The starting design is a nanobody directed at an AsnC family transcriptional regulator from Paracoccus, possibly a single domain of that protein.

Target sequence: MPDATDRRILRQLLADPGIANAELAERAGVTPASLWRRLERMRETGTIRATESRIDWRRLGYEVEVSLRFTLDKTDPRAFDDFIAAARRVPEVTEIQTFLGSVDLRLSVIARDMAHWQQIYRESILTLPHVTDSDALMLVSTIKDVQELPL

Starting nanobody: QVQLVESGGGLVQAGGSLRLSCAASGRTDDIRIMGWFRQAPGKERESVAAIVWFDGRTHYADSVKGRFTISRDNSKNTVYLQMNSLKPEDTAVYYCAALVLRVSSRGGPYIYWGQGTQVTVSS

Predicted structure:
Amino acid sequence: MPDATDRRILRQLLADPGIANAELAERAGVTPASLWRRLERMRETGTIRATESRIDWRRLGYEVEVSLRFTLDKTDPRAFDDFIAAARRVPEVTEIQTFLGSVDLRLSVIARDMAHWQQIYRESILTLPHVTDSDALMLVSTIKDVQELPL
Amino acid sequence: QVQLVESGGGLVQAGGSLRLSCAASGRTDDIRIMGWFRQAPGKERESVAAIVWFDGRTHYADSVKGRFTISRDNSKNTVYLQMNSLKPEDTAVYYCAALVLRVSSRGGPYIYWGQGTQVTVSS
């Protein structure tokens, strides 16, 4: 969980995403070593995203992004492991998330265009094991791509 | 985790050529896209070129189209950037990057970066 110091770092970084690390450390009141350690932890735990890198990859001609939500038949104790192993083998899957709730897993899938998405769907998604329900959400636009402080 | 090591940077006269290499190690079977970015002093990091690991499709920034070529050698987990007809405005630190599969239950970043290699083009 981010502490008060982490929240100070996040506020400065969101206000000035191009801030130099030395200035960021000074404004947040930490040493450069502490800053590096805290930033690495926040990236590893998902508190912050590498937003500049994500934007750049979309410029590579992958115009379609789909979020897929799945509910699995959990009467087989291997359901999650089998599903995740199969999803890992799909090259166009860029993210796998697990949940506790009505949705069991979510995948992010990238495709060049709708025709490519339909091919991925037929060949790789419909064959995923143990699925009892699925729902697909097409990314239409990103309205907010800078993390604001929900702290 | 994935580690990326760049090599091949240096000083070159305008009009010259350089070939950058980036070797990936660690959990390389999760790599989806590899690419090159660059950052000149006082500018934001920008994409240069990228290659989709599984099908070899490429993309280039407009500023380098026709001059730079990205390629891969999957057997060595290595991506290359051949830079021809270099201009002083190509001067920057060049970073290799890998977009990897992210499984959130384990955490961790989905973009891995190399340390960068300096390219300097003199007039």

Residues are numbered sequentially along each chain, not by an antibody scheme. The nanobody's CDR3 runs beside a target strand, with Arg102 and Ser104 making backbone hydrogen bonds there and Leu101 resting against target Arg88 and Val93 through Ile96. Binder Ile33 and Leu99 meet target Trp57, while Phe54 in CDR2 covers target Pro91 and Glu92. Salt bridges join binder Asp30 to target Arg88 and binder Asp55 to target Arg112.

Every structure here, and every gain, loss or tie, is a computational estimate rather than a measurement. Each variant is compared with the baseline, the best design up to that point.

With leucine 101 to tyrosine in CDR3, predicted binding goes down. The leucine nestles between target Arg88 and the stretch from Val93 to Ile96. The variant cannot be placed reliably, so its contacts are unknown, though a larger, more polar ring may be too much for this space.

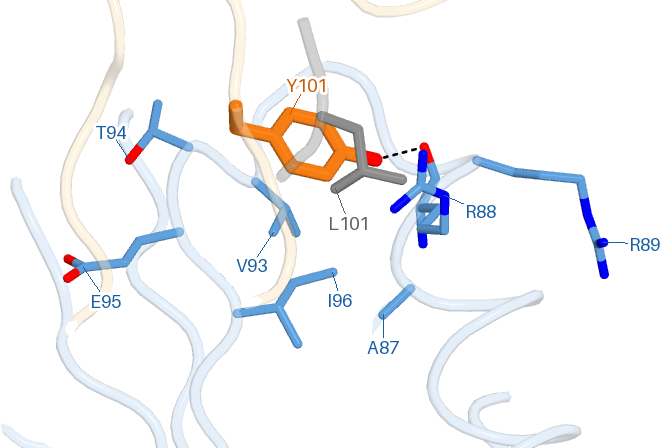
Leucine 101 to tyrosine near target Arg88 and Val93 through Ile96, with the old side chain gray, the new one orange and target residues blue. The close-ups each come from a single predicted structure, whose polar contacts are dashed; a bond that most other predictions lack is treated as absent in the text.

If you change arginine 102 to methionine in CDR3, binding is predicted to stay about the same. The backbone keeps its hydrogen bond to target Ile96 but loses the one to Thr94. As the binder shifts, its Phe37 and Tyr110 find contacts while Leu99 leaves target Trp57, changes that may roughly cancel. The baseline keeps arginine.

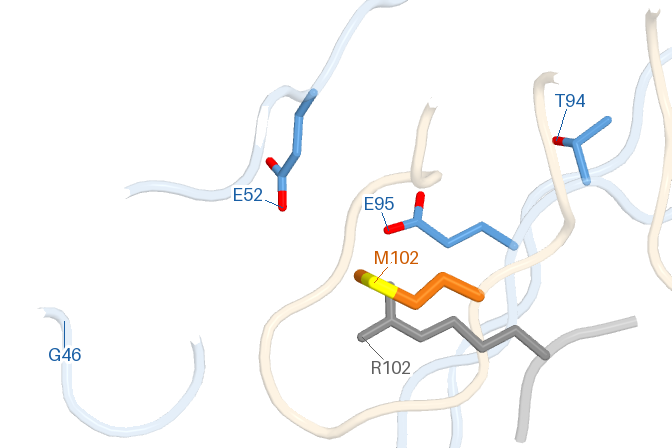
Arginine 102 to methionine, with target Glu52, Thr94 and Glu95.

The leucine 99 to alanine variant is expected to engage the target more strongly. This CDR3 leucine leans on target Trp57, whereas alanine only grazes Ile55 and the binder moves. Removing bulk may let the surrounding loops settle better. Ala99 joins the baseline.

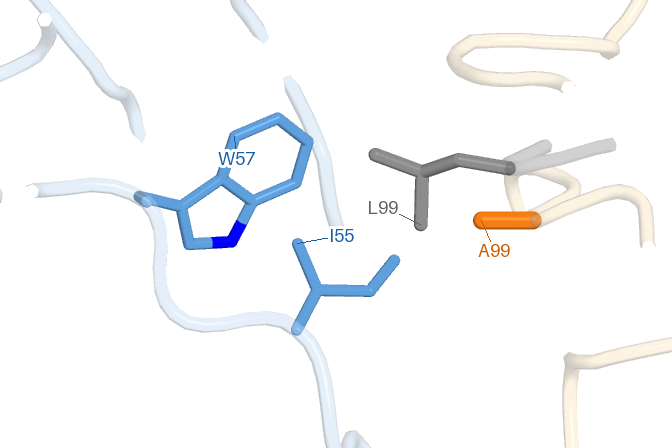
Leucine 99 to alanine, with target Ile55 and Trp57.

Isoleucine 33 to leucine, in CDR1, is a strongly affinity-enhancing change in the model. Isoleucine touches target Ile55, Trp57 and Leu60; leucine retains Ile55 and Leu60. The binder repositions, its Ile111 forming a backbone hydrogen bond with target Thr51, while its Tyr110 and Tyr112 meet target Glu52 and Ala50. Moving the side chain's branch point outward seems to help CDR3 reach this second target strand. Leu33 is carried forward.

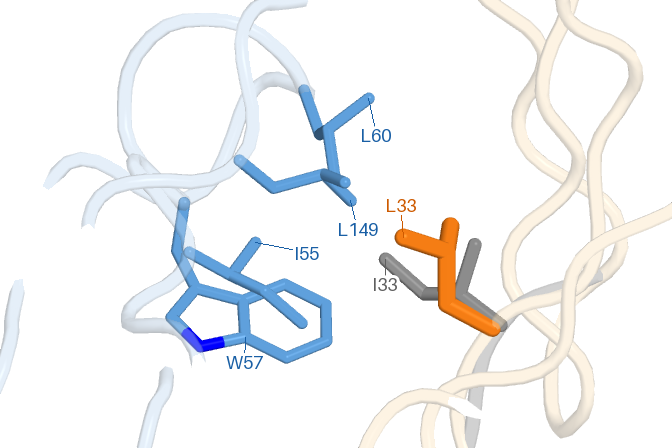
Isoleucine 33 to leucine, the old binder laid onto the new pose, with target Ile55, Trp57, Leu60 and Leu149.

The predicted outcome for glycine 107 to serine, against this baseline, is a loss. The CDR3 glycine brushes target Glu52 and Glu95 through Gln97. Serine finds no lasting partner, and binder Trp113 loses its backbone hydrogen bond to target Arg49. In this form, the loop may rely on glycine's flexibility.

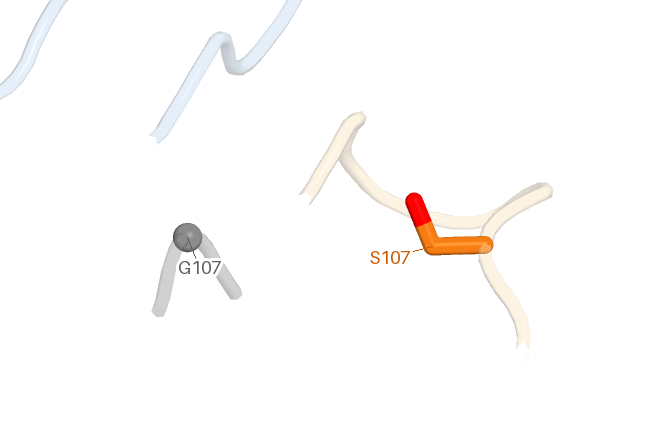
Glycine 107 to serine, the old binder laid onto the new pose, with no target residue near enough to draw.

With isoleucine 111 to alanine in CDR3, modelled binding falls. Isoleucine lies against target Ser53 and bonds through its backbone to Thr51; alanine sustains neither. The binder slides into some new contacts, but its Tyr112 leaves target Ala50 and its Val52 and Arg57 lose target Leu60. The side chain probably helps hold the backbone pairing in place.

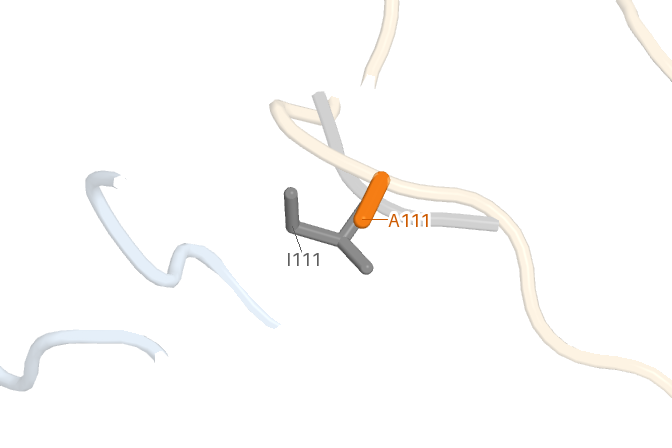
Isoleucine 111 to alanine, the old binder laid onto the new pose, with no target residue near enough to draw.

If you change valine 103 to glycine in CDR3, predicted binding goes down. Valine covers target Ile84 and Ile96, while glycine only skims Ile96. Hydrogen bonds gained elsewhere apparently cannot make up for exposing this hydrophobic patch and loosening the loop.

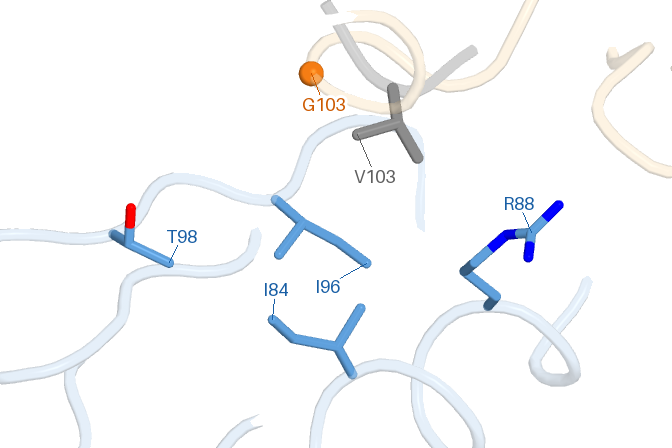
Valine 103 to glycine, with target Ile84, Arg88, Ile96 and Thr98.

The leucine 33 to phenylalanine variant likely engages the target less well, according to the model. The ring keeps target Ile55 and Leu60 and also reaches Trp57 and Leu149. The wider contact does not explain the decline, although a rigid ring may fit awkwardly here.

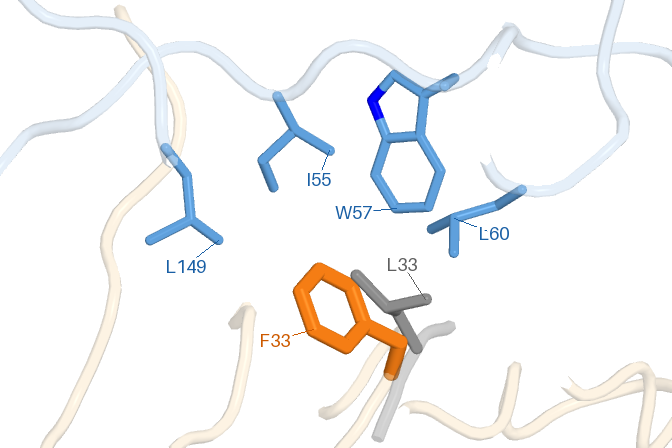
Leucine 33 to phenylalanine, with target Ile55, Trp57, Leu60 and Leu149.

Leucine 33 to methionine is predicted to be a sharply affinity-reducing change. Methionine adds target Trp57 to leucine's partners, but the binder moves and its framework residues Phe37 and Trp113 both lose target Leu149. Every residue tried at position 33 is hydrophobic, so shape probably decides how well the rest of the binder seats.

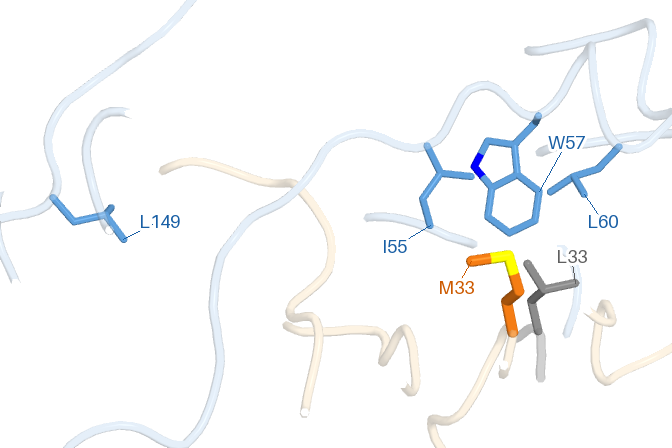
Leucine 33 to methionine, with target Ile55, Trp57, Leu60 and Leu149.

The computed outcome for aspartate 55 to asparagine, in CDR2, is a loss. Both side chains hydrogen-bond to target Tyr62, but binder Phe54 now leaves target Ile110 and binder Arg57 leaves Tyr62. The negative charge may help organize this loop near target Arg112.

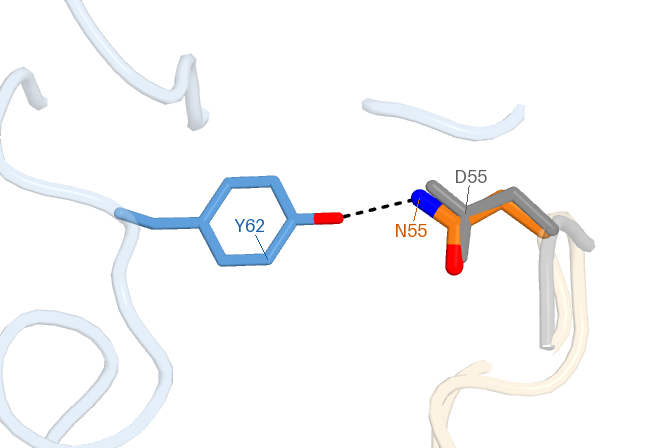
Aspartate 55 to asparagine, the old binder laid onto the new pose, with target Tyr62.

With isoleucine 111 to leucine, binding is expected to weaken. Leucine meets target Ile55 and Leu149, giving up Ser53 and the backbone bond to Thr51. The binder shifts, and its Leu33 loses target Ile55. Since alanine also drops the Thr51 bond, isoleucine's strand-favoring branch close to the backbone may be what matters.

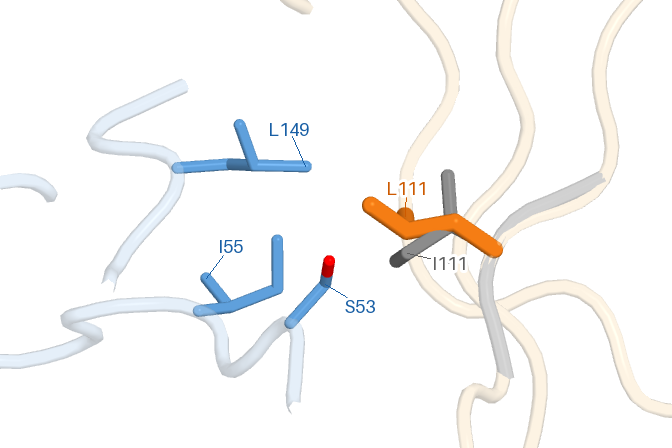
Isoleucine 111 to leucine, the old binder laid onto the new pose, with target Ser53, Ile55 and Leu149.

If you change serine 104 to threonine in CDR3, computed binding drops. The backbone bonds to target Ile96 and Thr98 survive, and binder Arg106 even gains one to target Gln97. These contacts leave the loss unexplained.

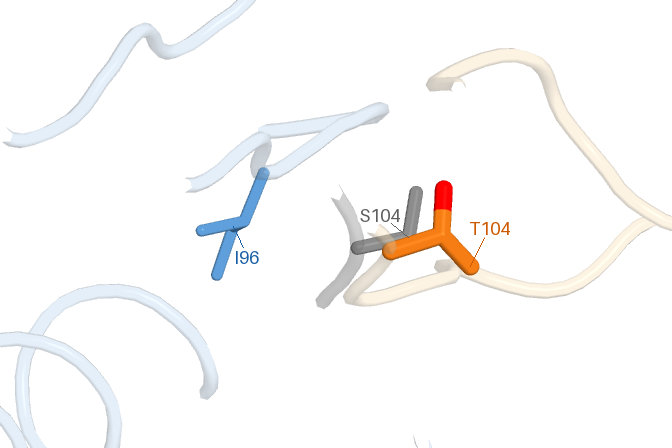
Serine 104 to threonine, with target Ile96.

The variant combining glycine 107 to serine with proline 109 to leucine, both in CDR3, is predicted to engage the target more firmly. Ser107 replaces glycine's glancing contacts with a hydrogen bond to target Arg54. Proline rests on target Ile55, whereas Leu109 touches Thr94 and pairs its backbone with Ser53, plausibly helped by the amide hydrogen that proline lacks. Serine alone was a loss and leucine is untested alone, so the gain belongs to the pair. Both edits enter the baseline.

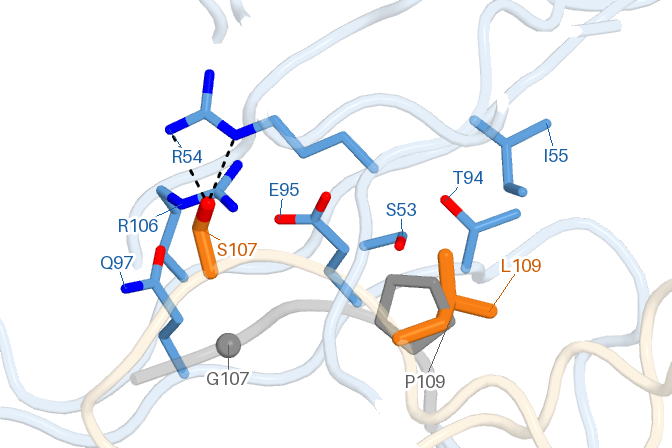
Glycine 107 to serine and proline 109 to leucine, with target Ser53, Arg54, Ile55 and Thr94.

Leucine 109 to isoleucine is a strongly affinity-reducing change in the prediction. Isoleucine keeps target Ser53 and Thr94 and adds Ile55, but the binder moves. Its Leu101 comes away from target Arg88 and Val93, and its Arg102 from target Glu52. Branching next to the backbone may displace the loop at a cost that new contacts cannot repay.

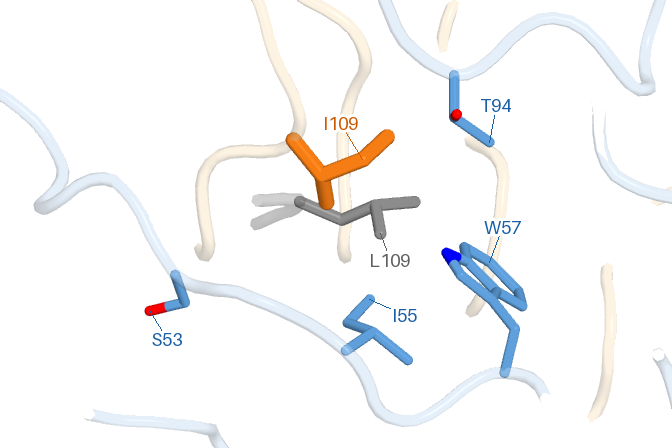
Leucine 109 to isoleucine, with target Ser53, Ile55, Trp57 and Thr94.

The modelled outcome for phenylalanine 54 to tryptophan, in CDR2, is a loss. Tryptophan retains target Tyr62, Pro91, Glu92 and Ile110 and extends to Trp57. However, neighboring binder Asp55 loses its salt bridge to target Arg112, suggesting that the larger ring disturbs the loop.

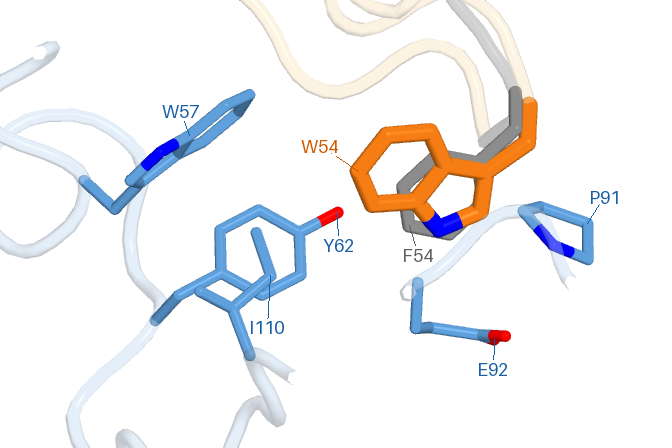
Phenylalanine 54 to tryptophan, with target Trp57, Tyr62, Pro91, Glu92 and Ile110.

With serine 107 to arginine, predicted binding stays about level. In place of serine's hydrogen bond to target Arg54, arginine forms a salt bridge with target Glu95 and lies along Gln97. It also presses close to target Arg54 and Arg106, so repulsion may offset the attraction. The baseline keeps serine.

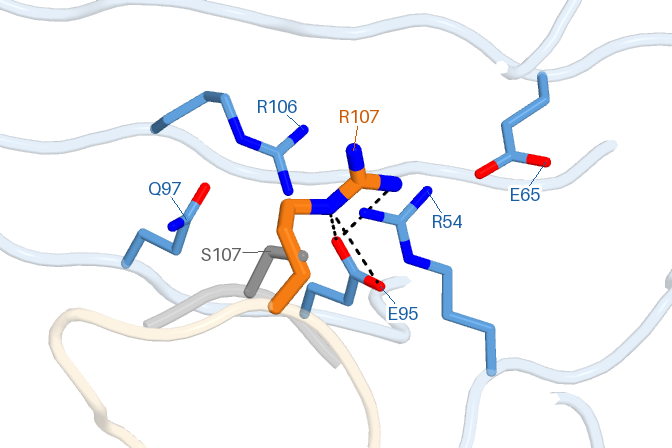
Serine 107 to arginine, with target Arg54, Glu95, Gln97 and Arg106.

If you change phenylalanine 54 to leucine, binding is predicted to fall steeply. Leucine keeps target Tyr62, Pro91 and Glu92 but misses Ile110. The binder shifts, its Ile111 losing the bond to target Thr51 and its Trp113 leaving target Leu149. Taken with the tryptophan result, this suggests a site sized for a phenyl ring.

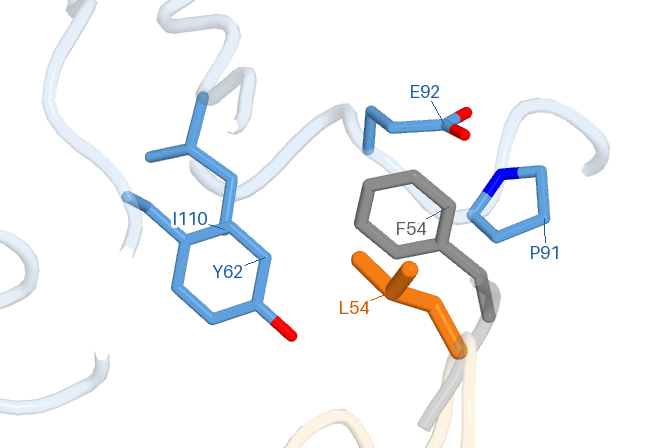
Phenylalanine 54 to leucine, with target Tyr62, Pro91, Glu92 and Ile110.

For the variant pairing leucine 33 to phenylalanine with phenylalanine 54 to methionine, predicted engagement fades badly. In the baseline, Leu33 contacts target Ile55, Trp57 and Leu60, and Phe54 sits among target Tyr62, Pro91, Glu92 and Ile110. No dependable arrangement emerges for the variant. Phe33 was unfavorable on an earlier baseline, but the blame here cannot be divided between the edits.

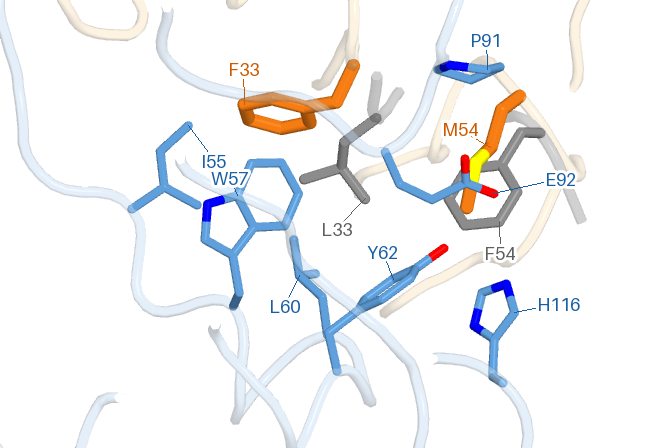
Leucine 33 to phenylalanine and phenylalanine 54 to methionine, with target Ile55, Trp57, Leu60, Tyr62, Pro91 and Glu92.

The best design overall carries isoleucine 33 to leucine, leucine 99 to alanine, glycine 107 to serine and proline 109 to leucine. It is predicted to bind far better than the start, and its interface is modelled with confidence.

Final nanobody: QVQLVESGGGLVQAGGSLRLSCAASGRTDDIRLMGWFRQAPGKERESVAAIVWFDGRTHYADSVKGRFTISRDNSKNTVYLQMNSLKPEDTAVYYCAAAVLRVSSRSGLYIYWGQGTQVTVSS

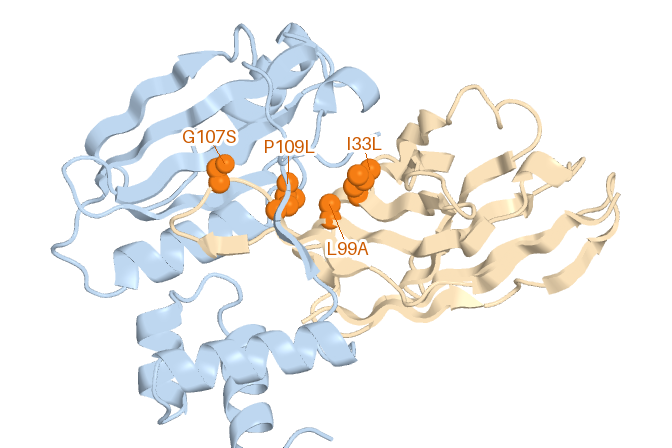
The whole final complex, with the target pale blue, the binder pale orange and side chains that differ from the start as orange spheres.

The predictions favor a binder whose CDR3 pairs backbone to backbone with two target strands: Ser104 with target Ile96 and Thr98, and Leu109 and Ile111 with target Ser53 and Thr51. Within that loop they prefer leucine at 101, valine at 103 over target Ile84 and Ile96, serine at 104, leucine at 109 and isoleucine at 111. A small side chain suits binder position 99, and Ser107 is favored in company with Leu109. Positions 102 and 107 show some tolerance, accepting methionine and arginine respectively.

Outside CDR3, the predictions favor leucine at binder position 33 against target Ile55, Trp57 and Leu60, phenylalanine at 54 between target Tyr62 and Ile110, and aspartate at 55 beside target Arg112. They argue against aromatic bulk at 33 or 101, methionine at 33, a larger or smaller residue at 54, and trimming 103 or 111. Leucine and isoleucine are not interchangeable at 33, 109 or 111, and extra local contact is a poor trade when it unseats the rest of the interface.